Engineer: The surface this binder covers, on a bacterial ferredoxin, combines short helices and loops, with nonpolar side chains bordered by acidic ones.

The target sequence is: MSKVTTTESKSEAVRKDGHTITVDLDKCISAGPCSIAAPLTFLLRDSDGKAIISDPDGDTLDAVMEAARSCPVLAIIIKDKTGKQLFP

The starting binder, a 74-residue minibinder, is: ESKAEIQAKVAKKFRKKSKKFQKKARKMAKTTSSTTITTRAKAIAKATRDAFENNDDPDEIADIIIKAIEEILA

How do they meet?

Analyst: Every structure and binding outcome here comes from a model, and none is measured. The binder's first helix runs across target Ile29, Ile36, Pro39 and Leu40. Its second covers target Asp62, Glu66 and Ser70, and its third also reaches Ile36. Each trial is compared with the parent sequence, the best design so far.

Engineer: True or false: mutating binder threonine 38 to leucine strengthens binding.

Analyst: True, predicted binding improves. In the second helix, Thr38 hydrogen-bonds to target Thr60 and rests against Asp62. Leucine keeps only the Asp62 contact, and binder Ala45 loses target Glu66. A larger nonpolar side chain may be worth more here than the hydrogen bond. Leu38 is carried forward.

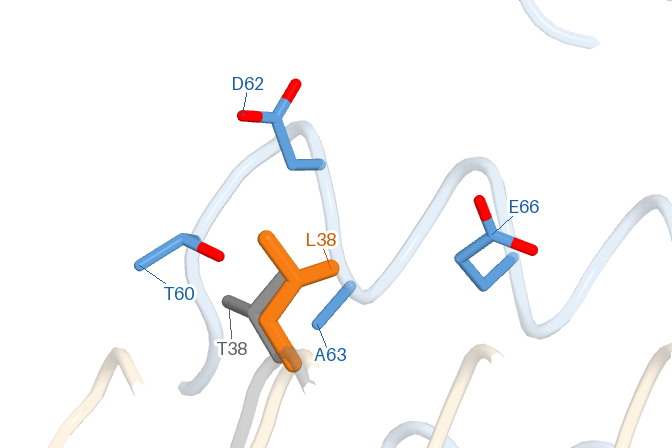
Threonine 38 to leucine, with the old side chain gray, the new one orange, and target Thr60, Asp62, Ala63 and Glu66 blue. In every panel, a dashed line is a polar contact in that particular model; the text counts only contacts that most of the models share.

Engineer: Is the arginine 49 to glutamine variant a stronger or weaker binder than the parent sequence?

Analyst: Neither, it is predicted to be about on par. Arg49, in the second helix, only grazes target Arg69 and Leu74. Glutamine hydrogen-bonds to the Arg69 backbone, but may merely be replacing a bond to water. The parent sequence stays.

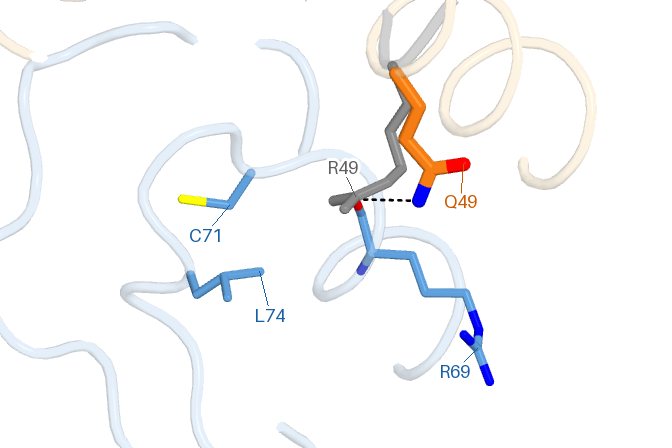
Arginine 49 to glutamine, near target Arg69, Cys71 and Leu74.

Engineer: What happens when the binder carries serine 2 to aspartate and glutamine 22 to asparagine?

Analyst: Predicted binding deteriorates, so both are dropped. Position 2 has no lasting target contact either way. Gln22, in the first helix, lies against target Ser35, Leu43 and Leu44 and hydrogen-bonds to the Phe42 backbone. The shorter asparagine only bonds to the Ser35 backbone. Lost reach is a plausible cause, though neither mutation is isolated.

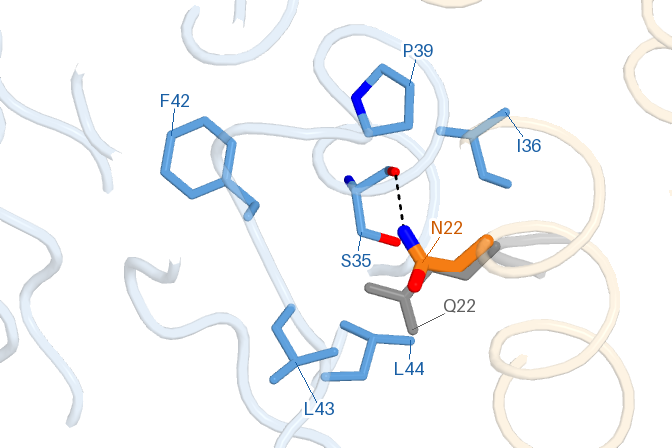
Glutamine 22 to asparagine, near target Ser35, Phe42, Leu43 and Leu44.

Engineer: True or false: isoleucine 66 to threonine strengthens binding.

Analyst: True, modelled binding improves. Neither side chain at this third-helix position holds a target contact, and binder Phe14 loses target Ala31, Gly32 and Pro33. The contacts don't explain the gain. Thr66 joins the parent sequence.

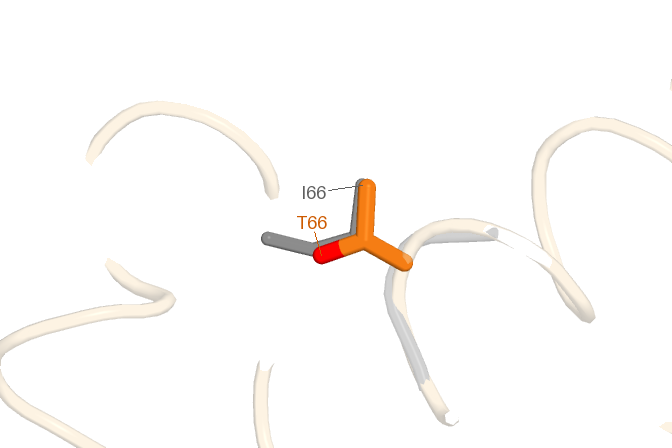
Isoleucine 66 to threonine, with no target residue close enough to draw.

Engineer: With glutamine 22 to asparagine and alanine 45 to threonine, is the binder stronger or weaker?

Analyst: Much weaker, by prediction, and neither is kept. Asn22 retains glutamine's contact with target Ser35 and adds a hydrogen bond to its backbone. Thr45, in the second helix, keeps alanine's contacts with target Arg69 and Ser70 and adds hydrogen bonds to Glu66. However, binder Phe14 loses target Ile36, and binder Ile44 loses target Ala37. The branched threonine may crowd the fit, but the blame can't be divided.

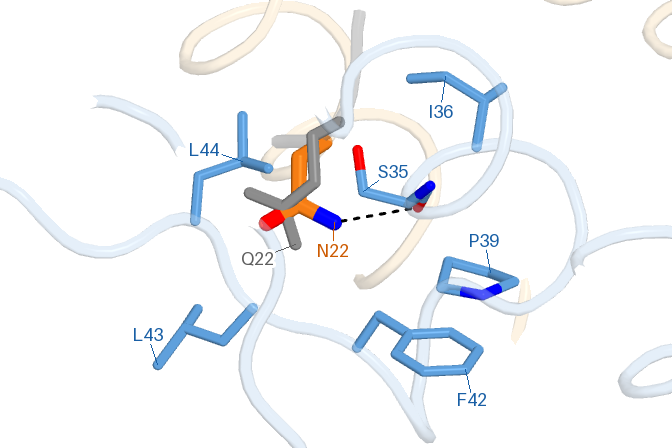
Glutamine 22 to asparagine, beside target Ser35, Ile36 and Pro39.

Engineer: What happens with alanine 8 to lysine and arginine 49 to isoleucine?

Analyst: Binding is expected to improve. Position 8, in the first helix, only brushes target Ile29 before and after. Ile49 settles against target Arg69, which arginine hardly reached. Glutamine also removed the positive charge without helping, so nonpolar contact is a likelier benefit than charge relief, though Lys8 may contribute. Both are carried forward.

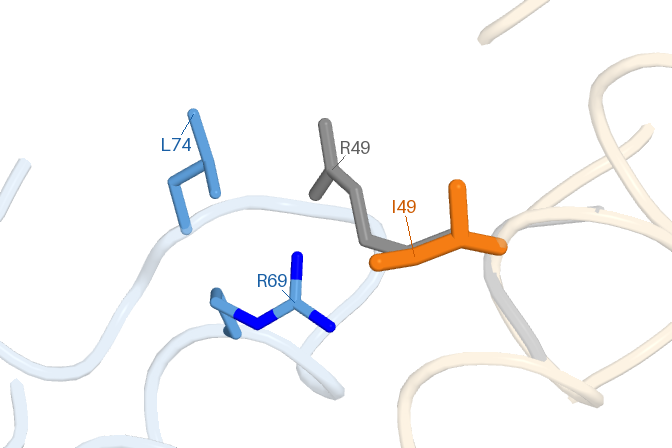
Arginine 49 to isoleucine, near target Arg69 and Leu74.

Engineer: True or false: phenylalanine 21 to histidine strengthens binding.

Analyst: False; predicted binding gets far weaker. Phe21, in the first helix, sits against target Ile36, which histidine scarcely reaches. Binder Phe14 also loses Ile36, and binder Ile44 loses target Ala37. A smaller, polar ring probably suits this hydrophobic patch poorly. Phe21 stays.

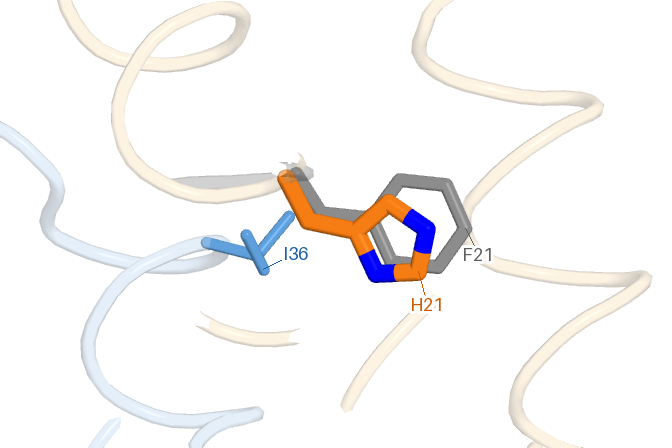
Phenylalanine 21 to histidine, beside target Ile36.

Engineer: Is phenylalanine 21 to histidine with asparagine 55 to threonine stronger or weaker than the parent sequence?

Analyst: Far weaker in the model. Binder position 55, in a loop, has no stable target contact with either residue. His21 again makes little contact with target Ile36, and binder Phe14 and Ile44 suffer the same losses. Histidine alone could account for the drop. Neither is kept.

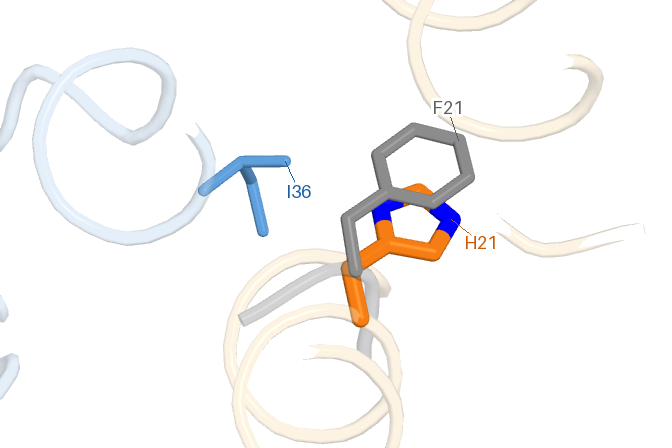
Phenylalanine 21 to histidine, with target Ile36 alongside.

Engineer: What happens with alanine 4 to glutamate and isoleucine 72 to valine?

Analyst: Predicted binding deteriorates sharply, and the pair is discarded. These positions, in the first and third helices, hold no target contact before or after. Yet binder Phe14 loses target Ile36, and binder Ile44 shifts from target Ala37 to Pro33. The effect looks indirect and can't be assigned to either mutation from this trial.

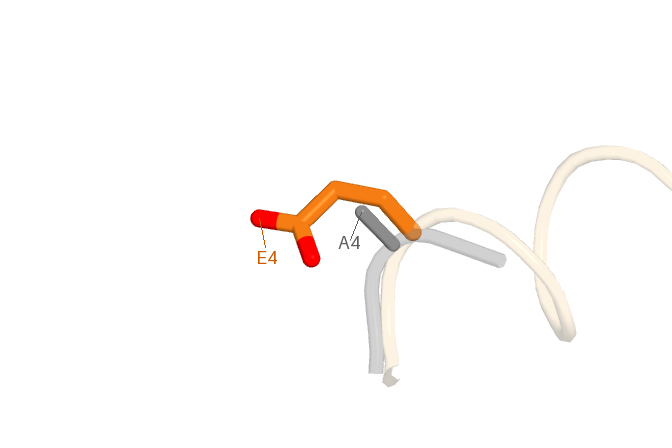
Alanine 4 to glutamate, with no target residue in range.

Engineer: True or false: lysine 42 to arginine with threonine 48 to asparagine strengthens binding.

Analyst: False; computed binding gets much weaker. Both lie in the second helix. Arg42 adds a salt bridge to lysine's contact with target Glu66. Thr48 skims target Pro33 and Ser70, whereas asparagine presses on Pro33 and hydrogen-bonds to the Ser70 backbone. Binder Ile49 loses target Arg69. Burying a polar amide may cost more than the new bonds repay, but the cause isn't isolated. Neither is kept.

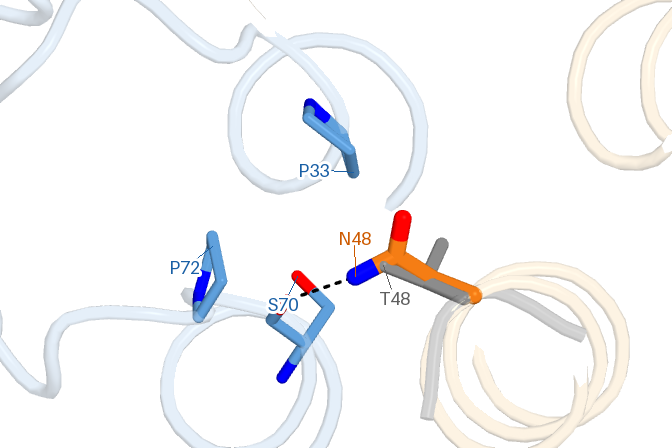
Threonine 48 to asparagine, near target Pro33, Ser70 and Pro72.

Engineer: Is serine 34 to lysine stronger or weaker than the parent sequence?

Analyst: Neither, the prediction is about level. Ser34, early in the second helix, hardly meets target Thr60. The longer lysine lies against it, but this peripheral contact seems to add little. Ser34 stays.

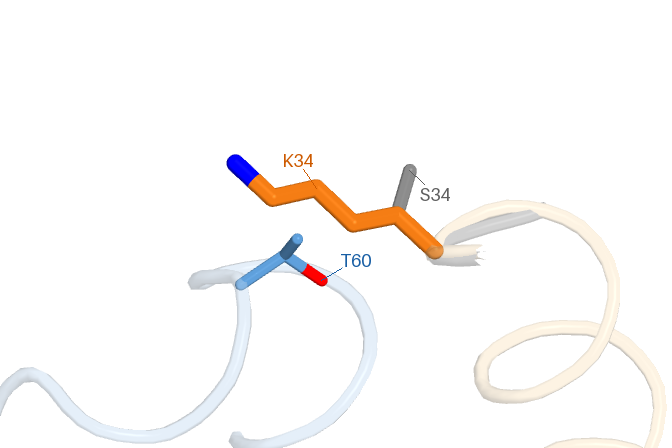
Serine 34 to lysine, beside target Thr60.

Engineer: What happens with alanine 4 to glutamate alone?

Analyst: Predicted binding stays level, and Ala4 remains. Neither side chain engages the target. That suggests the earlier paired loss came from Val72 or from the combination.

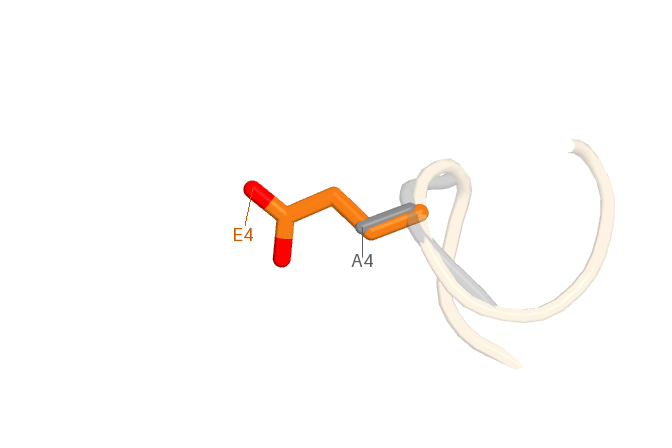
Alanine 4 to glutamate, with no target residue nearby.

Engineer: True or false: glutamate 1 to serine with isoleucine 37 to glutamate strengthens binding.

Analyst: True, modelled binding improves. Binder position 1 makes no lasting target contact either way. Ile37, in the second helix, grazes target Ala37, Asp59 and Ala63. Glutamate lies against Asp59, bringing together negative charges that should repel. The contacts give no clear reason for the gain, and neither mutation can take sole credit. Both enter the parent sequence.

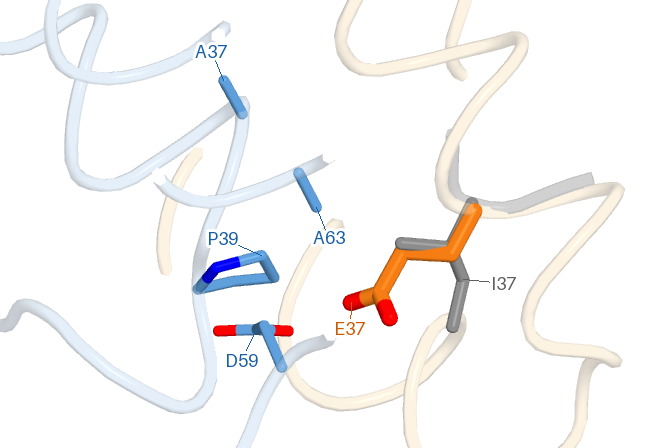
Isoleucine 37 to glutamate, near target Ala37, Pro39, Asp59 and Ala63.

Engineer: Is isoleucine 72 to valine, alone, stronger or weaker?

Analyst: Weaker, the model predicts. Neither residue holds a target contact, but binder Phe14 again loses target Ile36, and binder Ile44 loses target Ala37. Isoleucine's extra carbon may help support the helices that face the target. Ile72 stays.

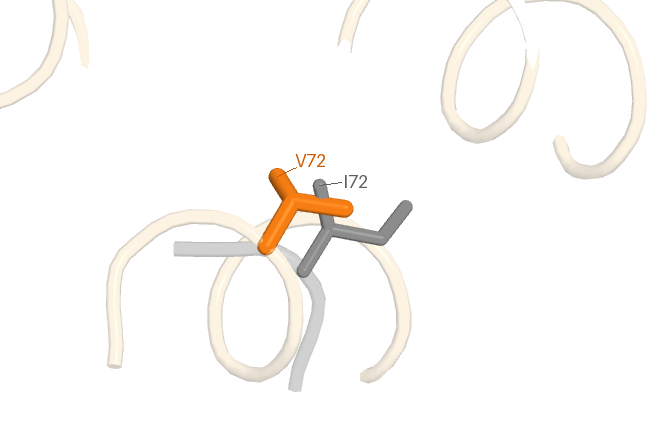
Isoleucine 72 to valine, with no target residue within drawing distance.

Engineer: What happens with serine 18 to threonine?

Analyst: Binding is expected to deteriorate. Ser18, in the first helix, lightly touches target Ala31, Gly32, Ile36 and Leu44. Threonine hydrogen-bonds to the Ala31 backbone and presses on Gly32 and Leu44. Despite those contacts, its extra methyl may crowd a tight space. Ser18 stays.

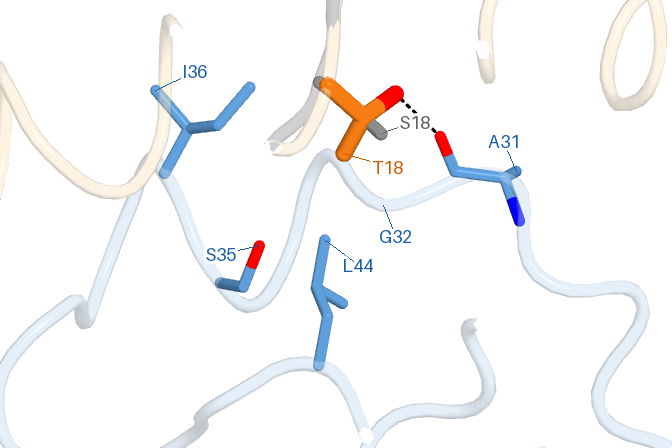
Serine 18 to threonine, among target Ala31, Gly32, Ile36 and Leu44.

Engineer: True or false: phenylalanine 21 to histidine strengthens binding in the current parent sequence.

Analyst: False; predicted binding gets far weaker, and it is dropped. This time histidine keeps the contact with target Ile36, although binder Phe14 loses it and binder Lys8 loses target Ile29. Touching Ile36 is apparently not enough, and the ring's nonpolar character probably matters.

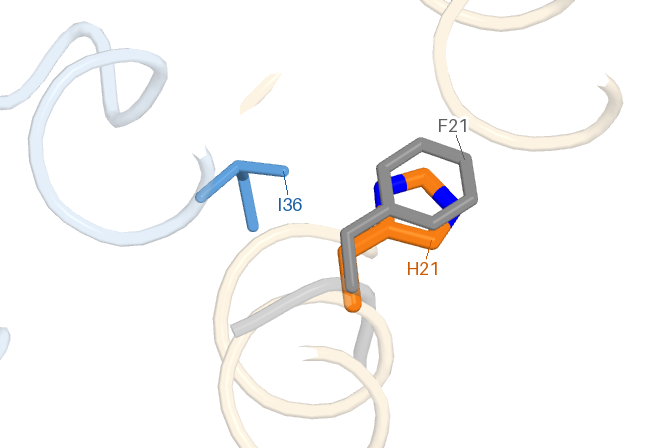
Phenylalanine 21 to histidine, next to target Ile36.

Engineer: Is serine 18 to threonine with phenylalanine 21 to histidine stronger or weaker?

Analyst: Much weaker, as computed. Thr18 presses on target Gly32 and Leu44, which serine only brushed, and His21 still meets Ile36. Binder Phe14 gains target Ala31, while binder Lys8 loses target Ile29. Each mutation is unfavorable alone, and pairing rescues neither, so the parent sequence stands.

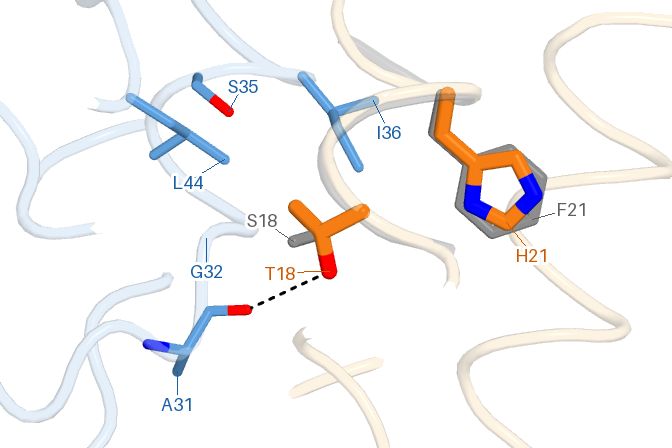
Serine 18 to threonine and phenylalanine 21 to histidine, near target Gly32, Ile36 and Leu44.

Engineer: What happens with alanine 4 to glutamate in this parent sequence?

Analyst: Modelled binding stays level. Position 4 still has no firm target contact, which fits its tolerance of the charge. The mutation isn't adopted.

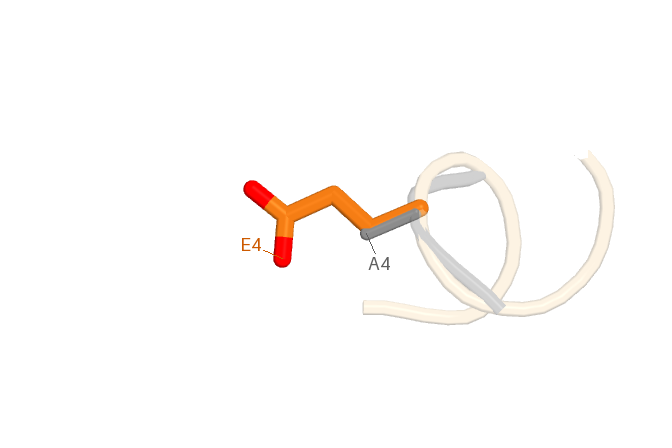
Alanine 4 to glutamate, with no target residue near enough to show.

Engineer: True or false: phenylalanine 21 to histidine with serine 34 to lysine strengthens binding.

Analyst: False; predicted binding gets far weaker. Lys34 reaches target Thr60 as before, and His21 keeps Ile36, but binder Phe14 loses Ile36 and binder Lys8 loses target Ile29. Lysine alone was neutral, so histidine is the likely cause. Neither is kept.

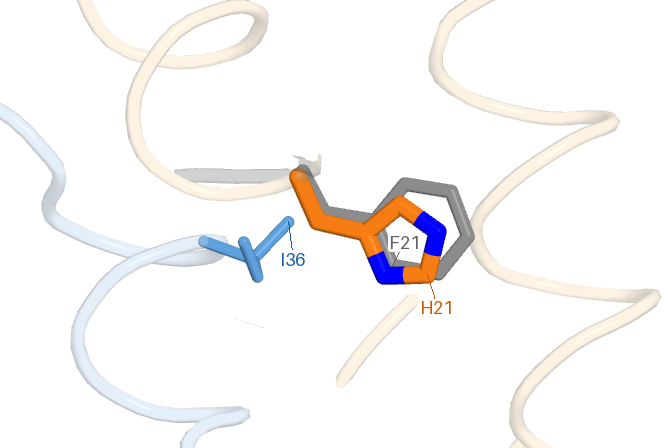
Phenylalanine 21 to histidine, shown with target Ile36.

Engineer: Which design is best overall?

Analyst: The one carrying Ser1, Lys8, Glu37, Leu38, Ile49 and Thr66. It is predicted to bind far better than the start, with a confidently modelled interface.

Its sequence is: SSKAEIQKKVAKKFRKKSKKFQKKARKMAKTTSSTTELTRAKAIAKATIDAFENNDDPDEIADIITKAIEEILA

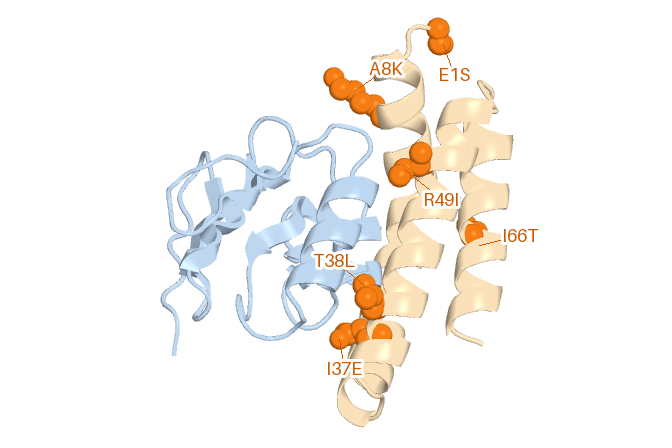
The final complex, with the target pale blue, the binder pale orange, and side chains that differ from the start as orange spheres.

Engineer: So what does this target want from a binder?

Analyst: The predictions favor a nonpolar cluster around target Ile36, formed by binder Phe14, Phe21, Ala25, Ile44 and Ile69, with the clearest evidence for Phe21. They favor leucine at binder position 38 against target Asp62 and, less certainly, isoleucine at 49 against target Arg69. Small residues seem to suit binder positions 18 and 45, and glutamine's length may suit 22. Away from the target, they prefer binder Thr66 and Ile72.

The modelled rim also has binder Gln7 and Phe52 on target Pro72, binder Arg15 hydrogen-bonded to the target Asp48 backbone, and a salt bridge from binder Lys19 to target Asp46, though no trial changes these.

The predictions argue against histidine at binder position 21, threonine at 18 and valine at 72. They also discourage adding polar contacts for their own sake, since several variants gain hydrogen bonds with no gain in predicted binding.